# Mutating a minibinder against ATP synthase subunit epsilon

The surface this binder covers is a patch of strands and adjoining loops, where hydrophobic side chains lie among charged ones. It belongs to the epsilon subunit of Enterococcus F0F1 ATP synthase, and the 82-residue minibinder meets it with two helices.

Target sequence: MKLSLISPEGLHYEQEVEGFVFDSRTGQKTVLADQIETLSFFNFTKLSILSDEVSDIFYIALGYVLVKENESKIVAKLVSKEEEETEKRYQRLTKRTQKDEIE

Starting binder: SREEVREFLDLMFEILLLAASSRSRSVRRRLTPLARAYDSILGAFVEGKGSDEQIEEEAEEFLDDAREQLEDIEEVFEAAQQ

This is the structural model for those sequences.
Amino acid sequence: MKLSLISPEGLHYEQEVEGFVFDSRTGQKTVLADQIETLSFFNFTKLSILSDEVSDIFYIALGYVLVKENESKIVAKLVSKEEEETEKRYQRLTKRTQKDEIE
Amino acid sequence: SREEVREFLDLMFEILLLAASSRSRSVRRRLTPLARAYDSILGAFVEGKGSDEQIEEEAEEFLDDAREQLEDIEEVFEAAQQ
Repeated sequence: MKLSLISPEGLHYEQEVEGFVFDSRTGQKTVLADQIETLSFFNFTKLSILSDEVSDIFYIALGYVLVKENESKIVAKLVSKEEEETEKRYQRLTKRTQKDEIE
Repeated sequence: SREEVREFLDLMFEILLLAASSRSRSVRRRLTPLARAYDSILGAFVEGKGSDEQIEEEAEEFLDDAREQLEDIEEVFEAAQQ
């Protein structure tokens, strides 16, 4: 299965993988090859990539996962390999949105 | 310019995120086609394929399609512009 991880800043990962795991807004999901087409949104989550030879971890926020046949695309506003950095940026974006409501 | 295209992509992405939070089943039903269109435009931008003008045109078509496909989308567009 081909996995692509993309943000407005660029392509962060593009490899053939066995699957991946993330926490959607509705709970943890494991995506494997040949699954039914799905669209799942996420807030802030660890992305665990399952590969025969290399397991990779990313921290992603404010995005979605689109699964179709043997291709999965992950689009996120925030992507990094640093949990604390990504979580802080996520909290600032969501906190600013909550604080900056204009009446 | 590349900065203007990035602003369009941010607006398009914000529309998808806001629509995904909608209680309307009709709005949520439209998310997959819109997400696919956004994904195509973002991919072209990231790979450097096509001109900024072509990508901007596709982004405008996305926004027009979103307005037609999503009932009560006007509040989403207004929120995204703020």

All structures and changes in binding described here come from computer prediction, with no laboratory measurement.

## L42A

Leu42, on binder helix 2, rests against the target's Ile6 and Val75. What happens when it becomes alanine?

The mutant ranks worse than the starting design, and no reliable binding arrangement is predicted. Alanine is probably too short to cover these hydrophobic residues.

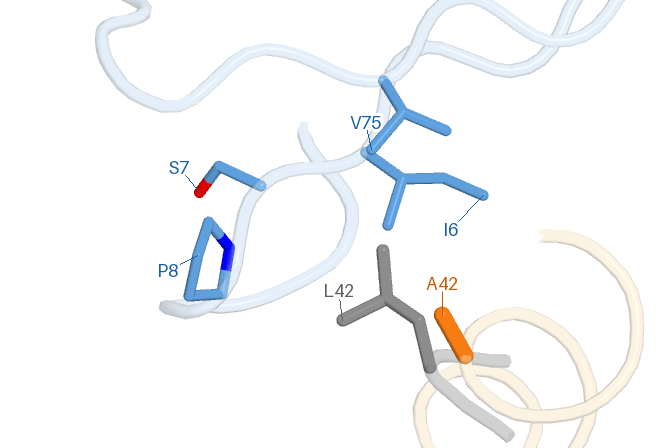
L42A beside target Ile6 and Val75, with the old side chain gray, the new one orange and target residues blue. Throughout, dashed lines are the polar contacts of just the one model drawn; only those that persist from model to model count as bonds in the text.

## F13T and T32F

On helix 1, Phe13 lies across target Leu62 to Tyr64 and Val75 to Lys77, while Thr32 on helix 2 grazes target Leu39. What if they swap side chains?

The swap is predicted to impair binding and leaves the binder's placement uncertain. Losing the broad aromatic contact is a plausible cause, though neither mutation is tested alone.

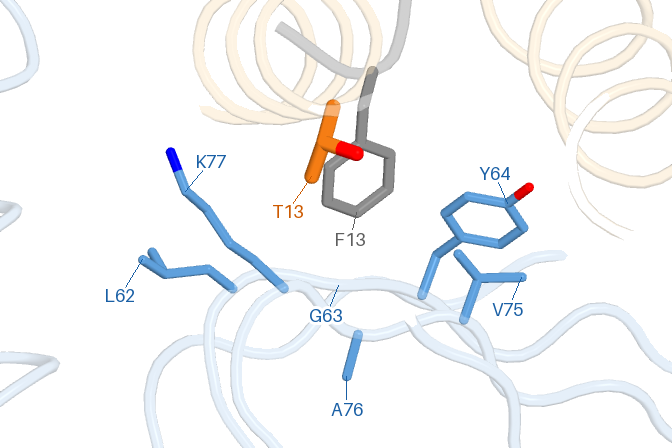
F13T with target Leu62 to Tyr64 and Val75 to Lys77.

## Y38W

How does tryptophan fare in place of Tyr38, a helix 2 residue touching the target's Tyr64 and Val75?

It scores below the starting design, with no dependable model of the complex. The larger ring may not fit the space that tyrosine occupies.

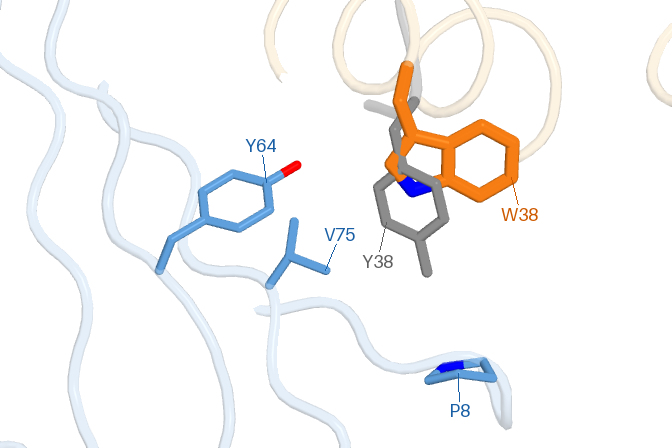
Y38W laid onto the earlier design's pose, near target Pro8, Tyr64 and Val75.

## D39T

Asp39 on helix 2 leans on target Lys73 and forms a salt bridge with it. What does a neutral threonine do here?

It ranks far better, making this the best design so far. Thr39 gives up the salt bridge but still touches Lys73, and it adds a hydrogen bond to target Tyr64 and packing against Val75. Binder Leu42 also reaches target Ser7. With both a hydroxyl and a methyl group, threonine seems to suit this partly polar, partly hydrophobic spot.

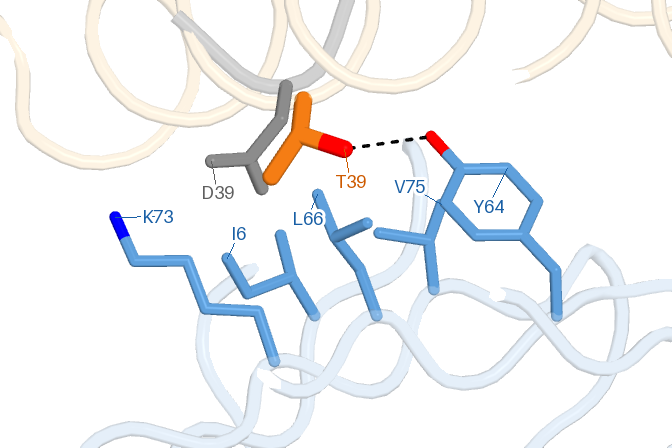
D39T among target Tyr64, Leu66, Lys73 and Val75.

## R28Q

With D39T carried forward, Arg28 on helix 2 sits near another positive charge, target Arg25. Does switching to glutamine matter?

The ranking hardly moves, so Arg28 stays. Gln28 has no lasting contact with the target, and the repulsion it removes was probably weak.

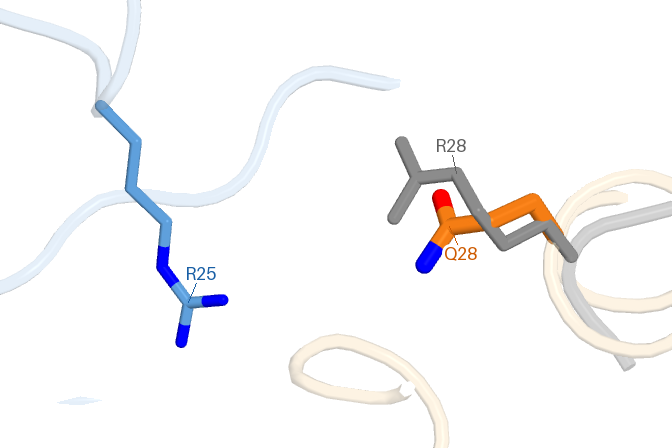
R28Q near target Arg25.

## L16V and T32R

Leu16 on helix 1 touches target Tyr64, and binder Thr32 brushes target Glu37 and Leu39. What comes of making them valine and arginine?

The pair is predicted to improve binding and joins D39T in the best design so far. Val16 contacts target Phe41 as well as Tyr64, and Arg32 lies against target Leu39. Binder Arg6 gains a salt bridge to target Glu9, while binder Arg36 no longer sits near target Lys68. Fuller coverage of the hydrophobic patch may explain the gain, but neither mutation can be credited separately.

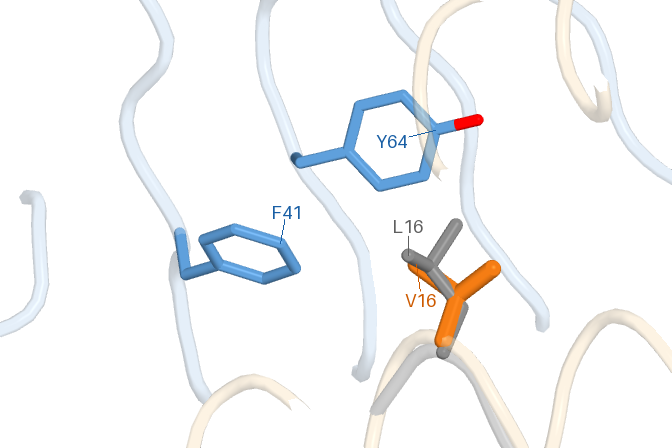
L16V beside target Phe41 and Tyr64.

## V46T

Val46 on helix 2 covers target Ile6 and Gly10. What follows when similarly shaped threonine replaces it?

This mutant scores below the best design so far. Thr46 keeps only the Gly10 contact, and binder Arg6 loses target Pro8 and Glu9. A hydroxyl is likely a poorer neighbor for Ile6 than a methyl group.

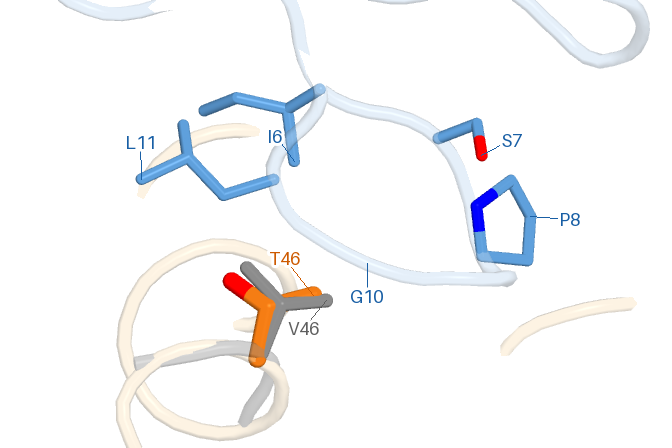
V46T near target Ile6, Gly10 and Leu11.

## Y38F

Binder Tyr38 now rests on target Val75. What is the effect of removing its hydroxyl to give phenylalanine?

Predicted binding is greatly impaired. The binder docks differently, with Phe38 against target Tyr64. The hydroxyl may help set the orientation, although no hydrogen bond from it to the target is seen that would explain this.

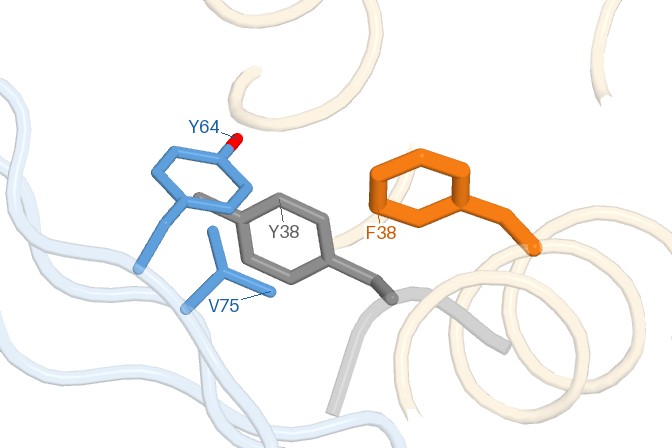
Y38F with target Tyr64 and Val75, the old binder laid onto the new pose.

## R32H and A35Y

On helix 2, Arg32 and Ala35 both touch target Leu39, and Ala35 also meets target Tyr64 through packing and a backbone hydrogen bond. How do histidine and tyrosine compare?

Together they rank far worse. Those contacts persist, Tyr35 adds target Phe41, and binder Ala20 gains a backbone hydrogen bond to target Arg25. However, binder Arg6, Phe13 and Val16 lose target Glu9, Gly63 and Phe41, respectively. The bulky tyrosine may push helix 1 aside, though histidine could contribute too.

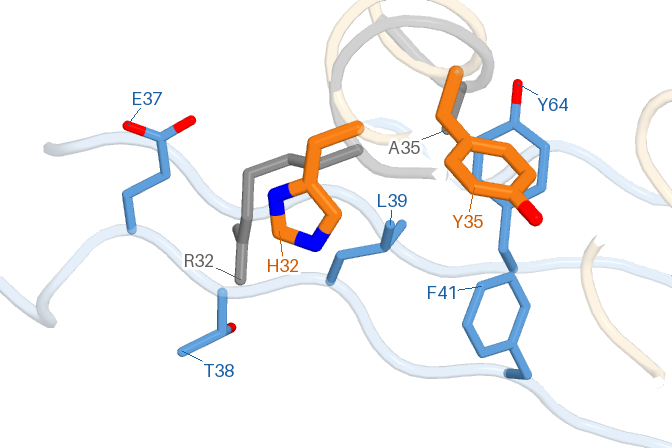
R32H and A35Y near target Leu39, Phe41 and Tyr64.

## G43T and E47K

Further along helix 2, Gly43 skims target Ile6 and Glu47 lies near the like-charged target Glu14. What do threonine and lysine bring?

Predicted binding is essentially unchanged, and neither is kept. Thr43 contacts target Ile6 and Lys73. Lys47 forms a salt bridge with target Glu14 but approaches target Lys2, so the charge effects may cancel.

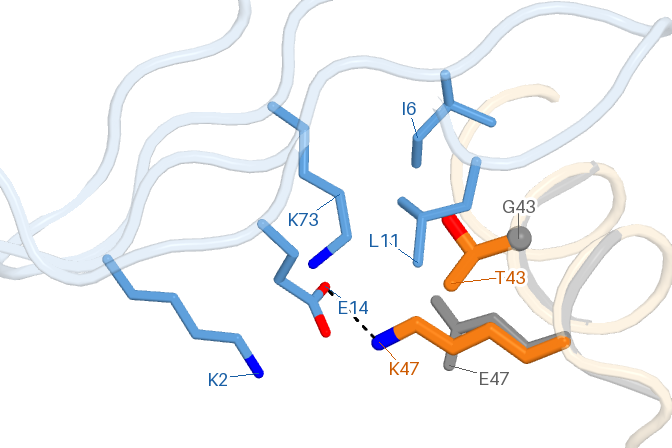
G43T and E47K with target Lys2, Ile6, Glu14 and Lys73.

## E14D

The binder's own Glu14, on helix 1, pairs with target Lys77. What if it is shortened to aspartate?

The mutant ranks about level and is set aside. Asp14 preserves the salt bridge, suggesting that either length serves, though binder Arg6 loses its bridge to target Glu9.

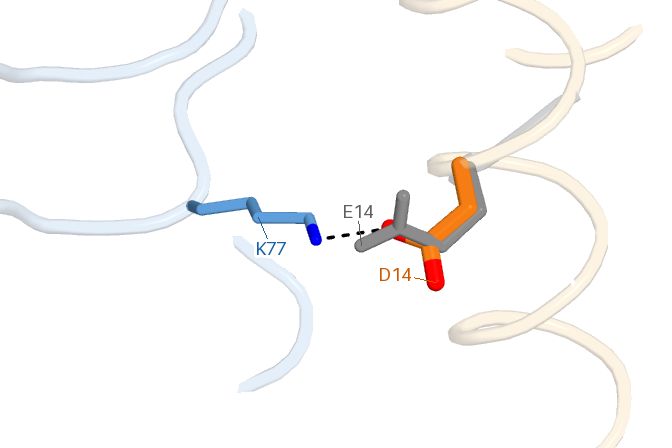
E14D beside target Lys77.

## E7R

Glu7 on helix 1 has no consistent contact with the target. Does reversing its charge make a difference?

The prediction shows no real change, and Glu7 remains. Arginine finds no partner on the target either, which probably explains the indifference.

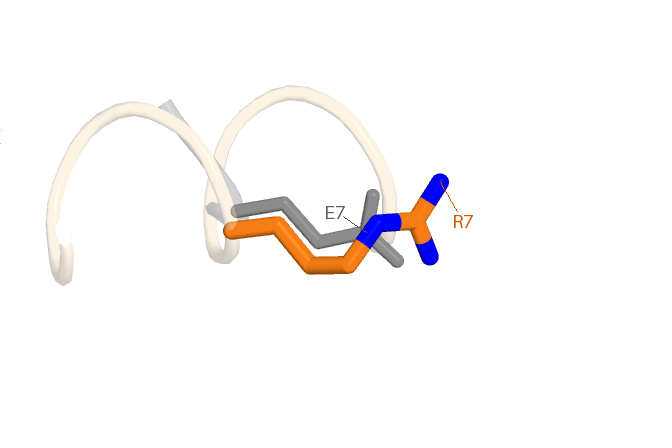
E7R, with no target residue close enough to draw.

## G43T

What does threonine do by itself at binder Gly43, which only grazes target Ile6?

It scores on a par with the best design so far and is not adopted. Thr43 brushes target Ile6 and Lys73, apparently too lightly to matter, and binder Arg32 gains a salt bridge to target Glu37.

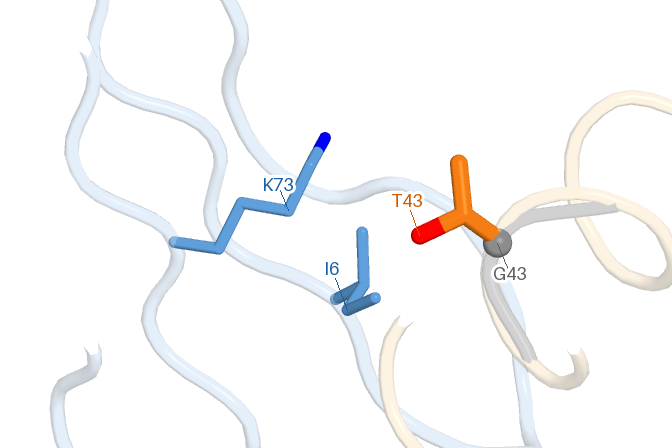
G43T near target Ile6 and Lys73.

## L17F

Leu17 on helix 1 nestles among target Phe41, Leu62, Gly63 and Lys77. How does phenylalanine fare there?

It scores far below the best design so far. Phe17 keeps these contacts except Lys77. Binder Arg6 and Phe13 both lose target Pro8, and Arg6 loses its salt bridge, although binder Arg32 gains a hydrogen bond to the backbone of target Glu37. The ring may lever helix 1 away from the Pro8 loop.

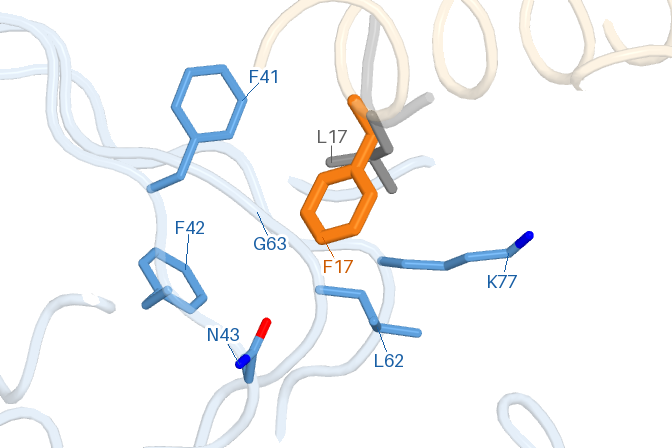
L17F among target Phe41, Leu62, Gly63 and Lys77.

## Y38V

What if binder Tyr38, lying against target Val75, becomes valine?

The mutant ranks far worse. Val38 makes no stable target contact and the binder shifts, presumably because valine cannot span the gap that tyrosine fills.

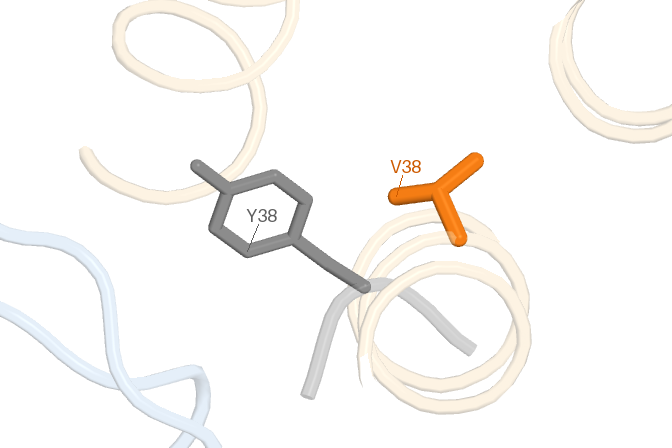
Y38V, with the old binder laid onto the new pose and no target residue close enough to draw.

## F13L and R36E

Binder Phe13 spans target Pro8, Gly63, Tyr64 and Val75 to Lys77. Arg36 on helix 2 pairs with target Glu37 and touches Leu66. What happens with leucine and glutamate in their places?

The ranking is much the same, and the pair is not retained. Leu13 touches only target Pro8, Val75 and Lys77, while Glu36 keeps Leu66 and bridges to target Lys68. Among other adjustments, binder Arg32 takes over target Glu37. Leucine may provide enough hydrophobic cover, or the two mutations may offset each other.

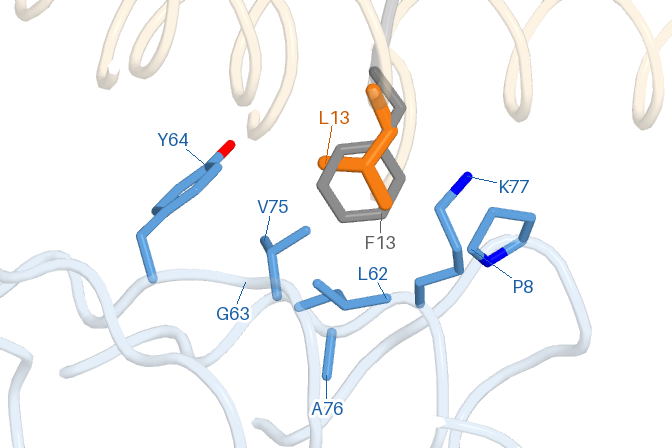
F13L with target Pro8, Tyr64, Val75 and Lys77.

## L42I

Binder Leu42 now contacts target Ile6 and Ser7. How does its isomer isoleucine compare?

Predicted binding holds about steady, so leucine stays. Ile42 touches only Ile6, binder Thr39 loses target Val75, and binder Arg32 pairs with target Glu37. Given the alanine result, hydrophobic bulk seems to matter more here than branching.

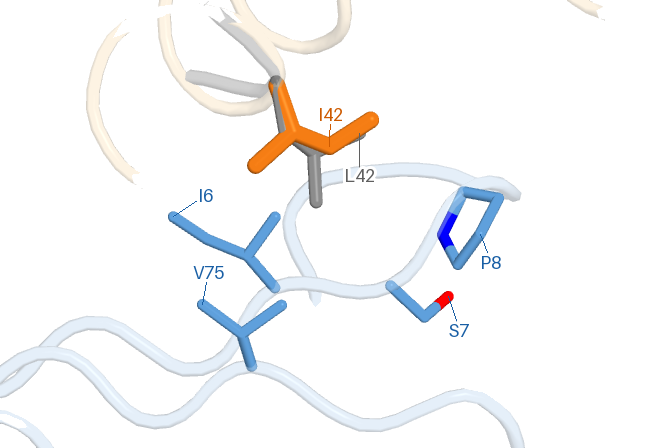
L42I near target Ile6, Ser7 and Val75.

## L9A and L11D

Neither Leu9 nor Leu11 on binder helix 1 steadily touches the target. What follows from making them alanine and aspartate?

The pair is predicted to impair binding severely. The new residues also stay off the target, yet the binder shifts: its Leu17 loses target Phe41 and Lys77, and its Arg6 loses target Glu9. One or both leucines may support the binder's own fold.

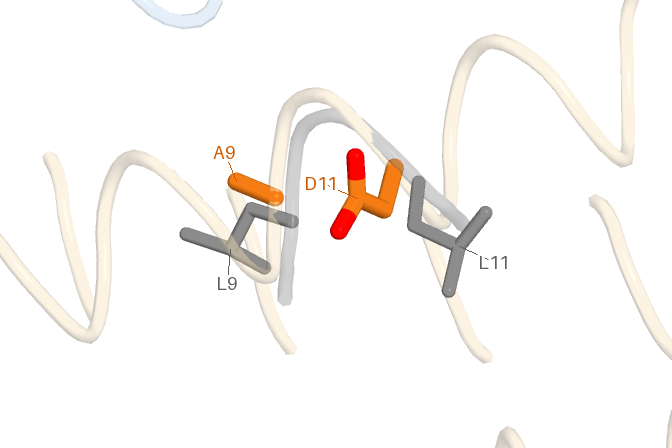
L9A and L11D, with no target residue close enough to draw.

## Y38M

How does flexible methionine fare where binder Tyr38 meets target Val75?

It ranks worse. Met38 merely grazes target Tyr64, and binder Arg6 loses target Pro8 and Glu9, though binder Thr39 gains a backbone hydrogen bond to Tyr64. Taken together, the replacements suggest that both tyrosine's shape and its hydroxyl matter.

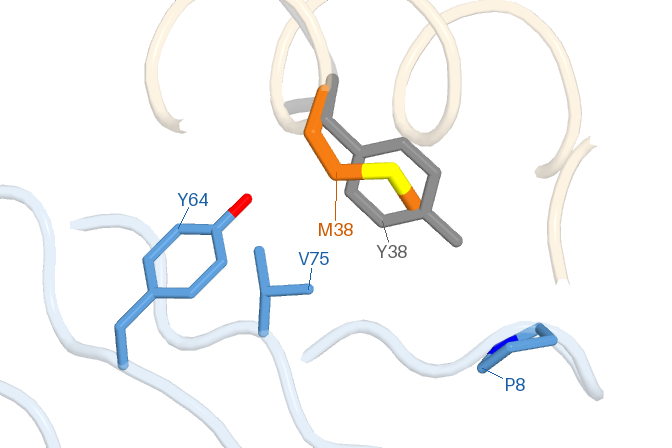
Y38M near target Pro8, Tyr64 and Val75.

## The design with L16V, T32R and D39T

The best design overall carries these three mutations. It ranks far better than the start, and its interface is predicted with confidence.

Final binder: SREEVREFLDLMFEIVLLAASSRSRSVRRRLRPLARAYTSILGAFVEGKGSDEQIEEEAEEFLDDAREQLEDIEEVFEAAQQ

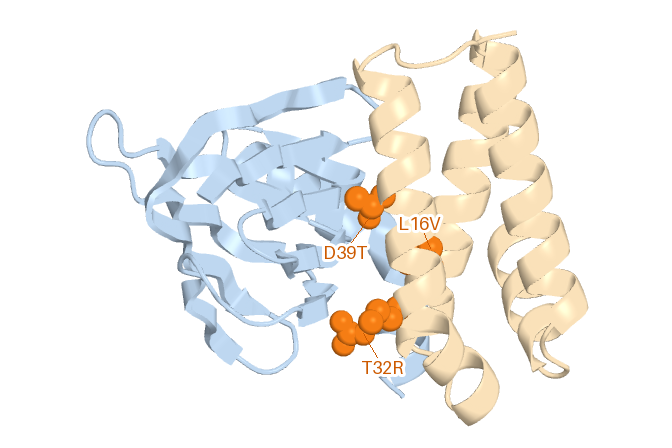
The final complex, with the target pale blue, the binder pale orange and side chains that differ from the start as orange spheres.

## What does this target want from a binder?

The predictions favor closely fitted hydrophobic cover over the target's Ile6, Leu39, Phe41, Tyr64 and Val75. On binder helix 1, this comes from Phe13, Val16 and Leu17, with leucine tolerated at 13 alongside R36E. On helix 2, it comes from a small Ala35, tyrosine at 38, leucine or isoleucine at 42, and valine at 46.

The clearest single gain is threonine at binder position 39, which combines packing with a hydrogen bond to target Tyr64. Val16 and Arg32 are favored as a pair. Binder Arg6, Glu14 and Arg36 supply salt bridges, but mutants that adjust charges at 7, 28, 36 or 47 rank about the same.

The predictions argue against replacing Tyr38, putting phenylalanine at 17, shrinking 42 or making 46 polar. Paired mutations also suggest caution with a small polar residue at 13, a bulky one at 35, and changes to the binder's Leu9 and Leu11, which may matter without touching the target.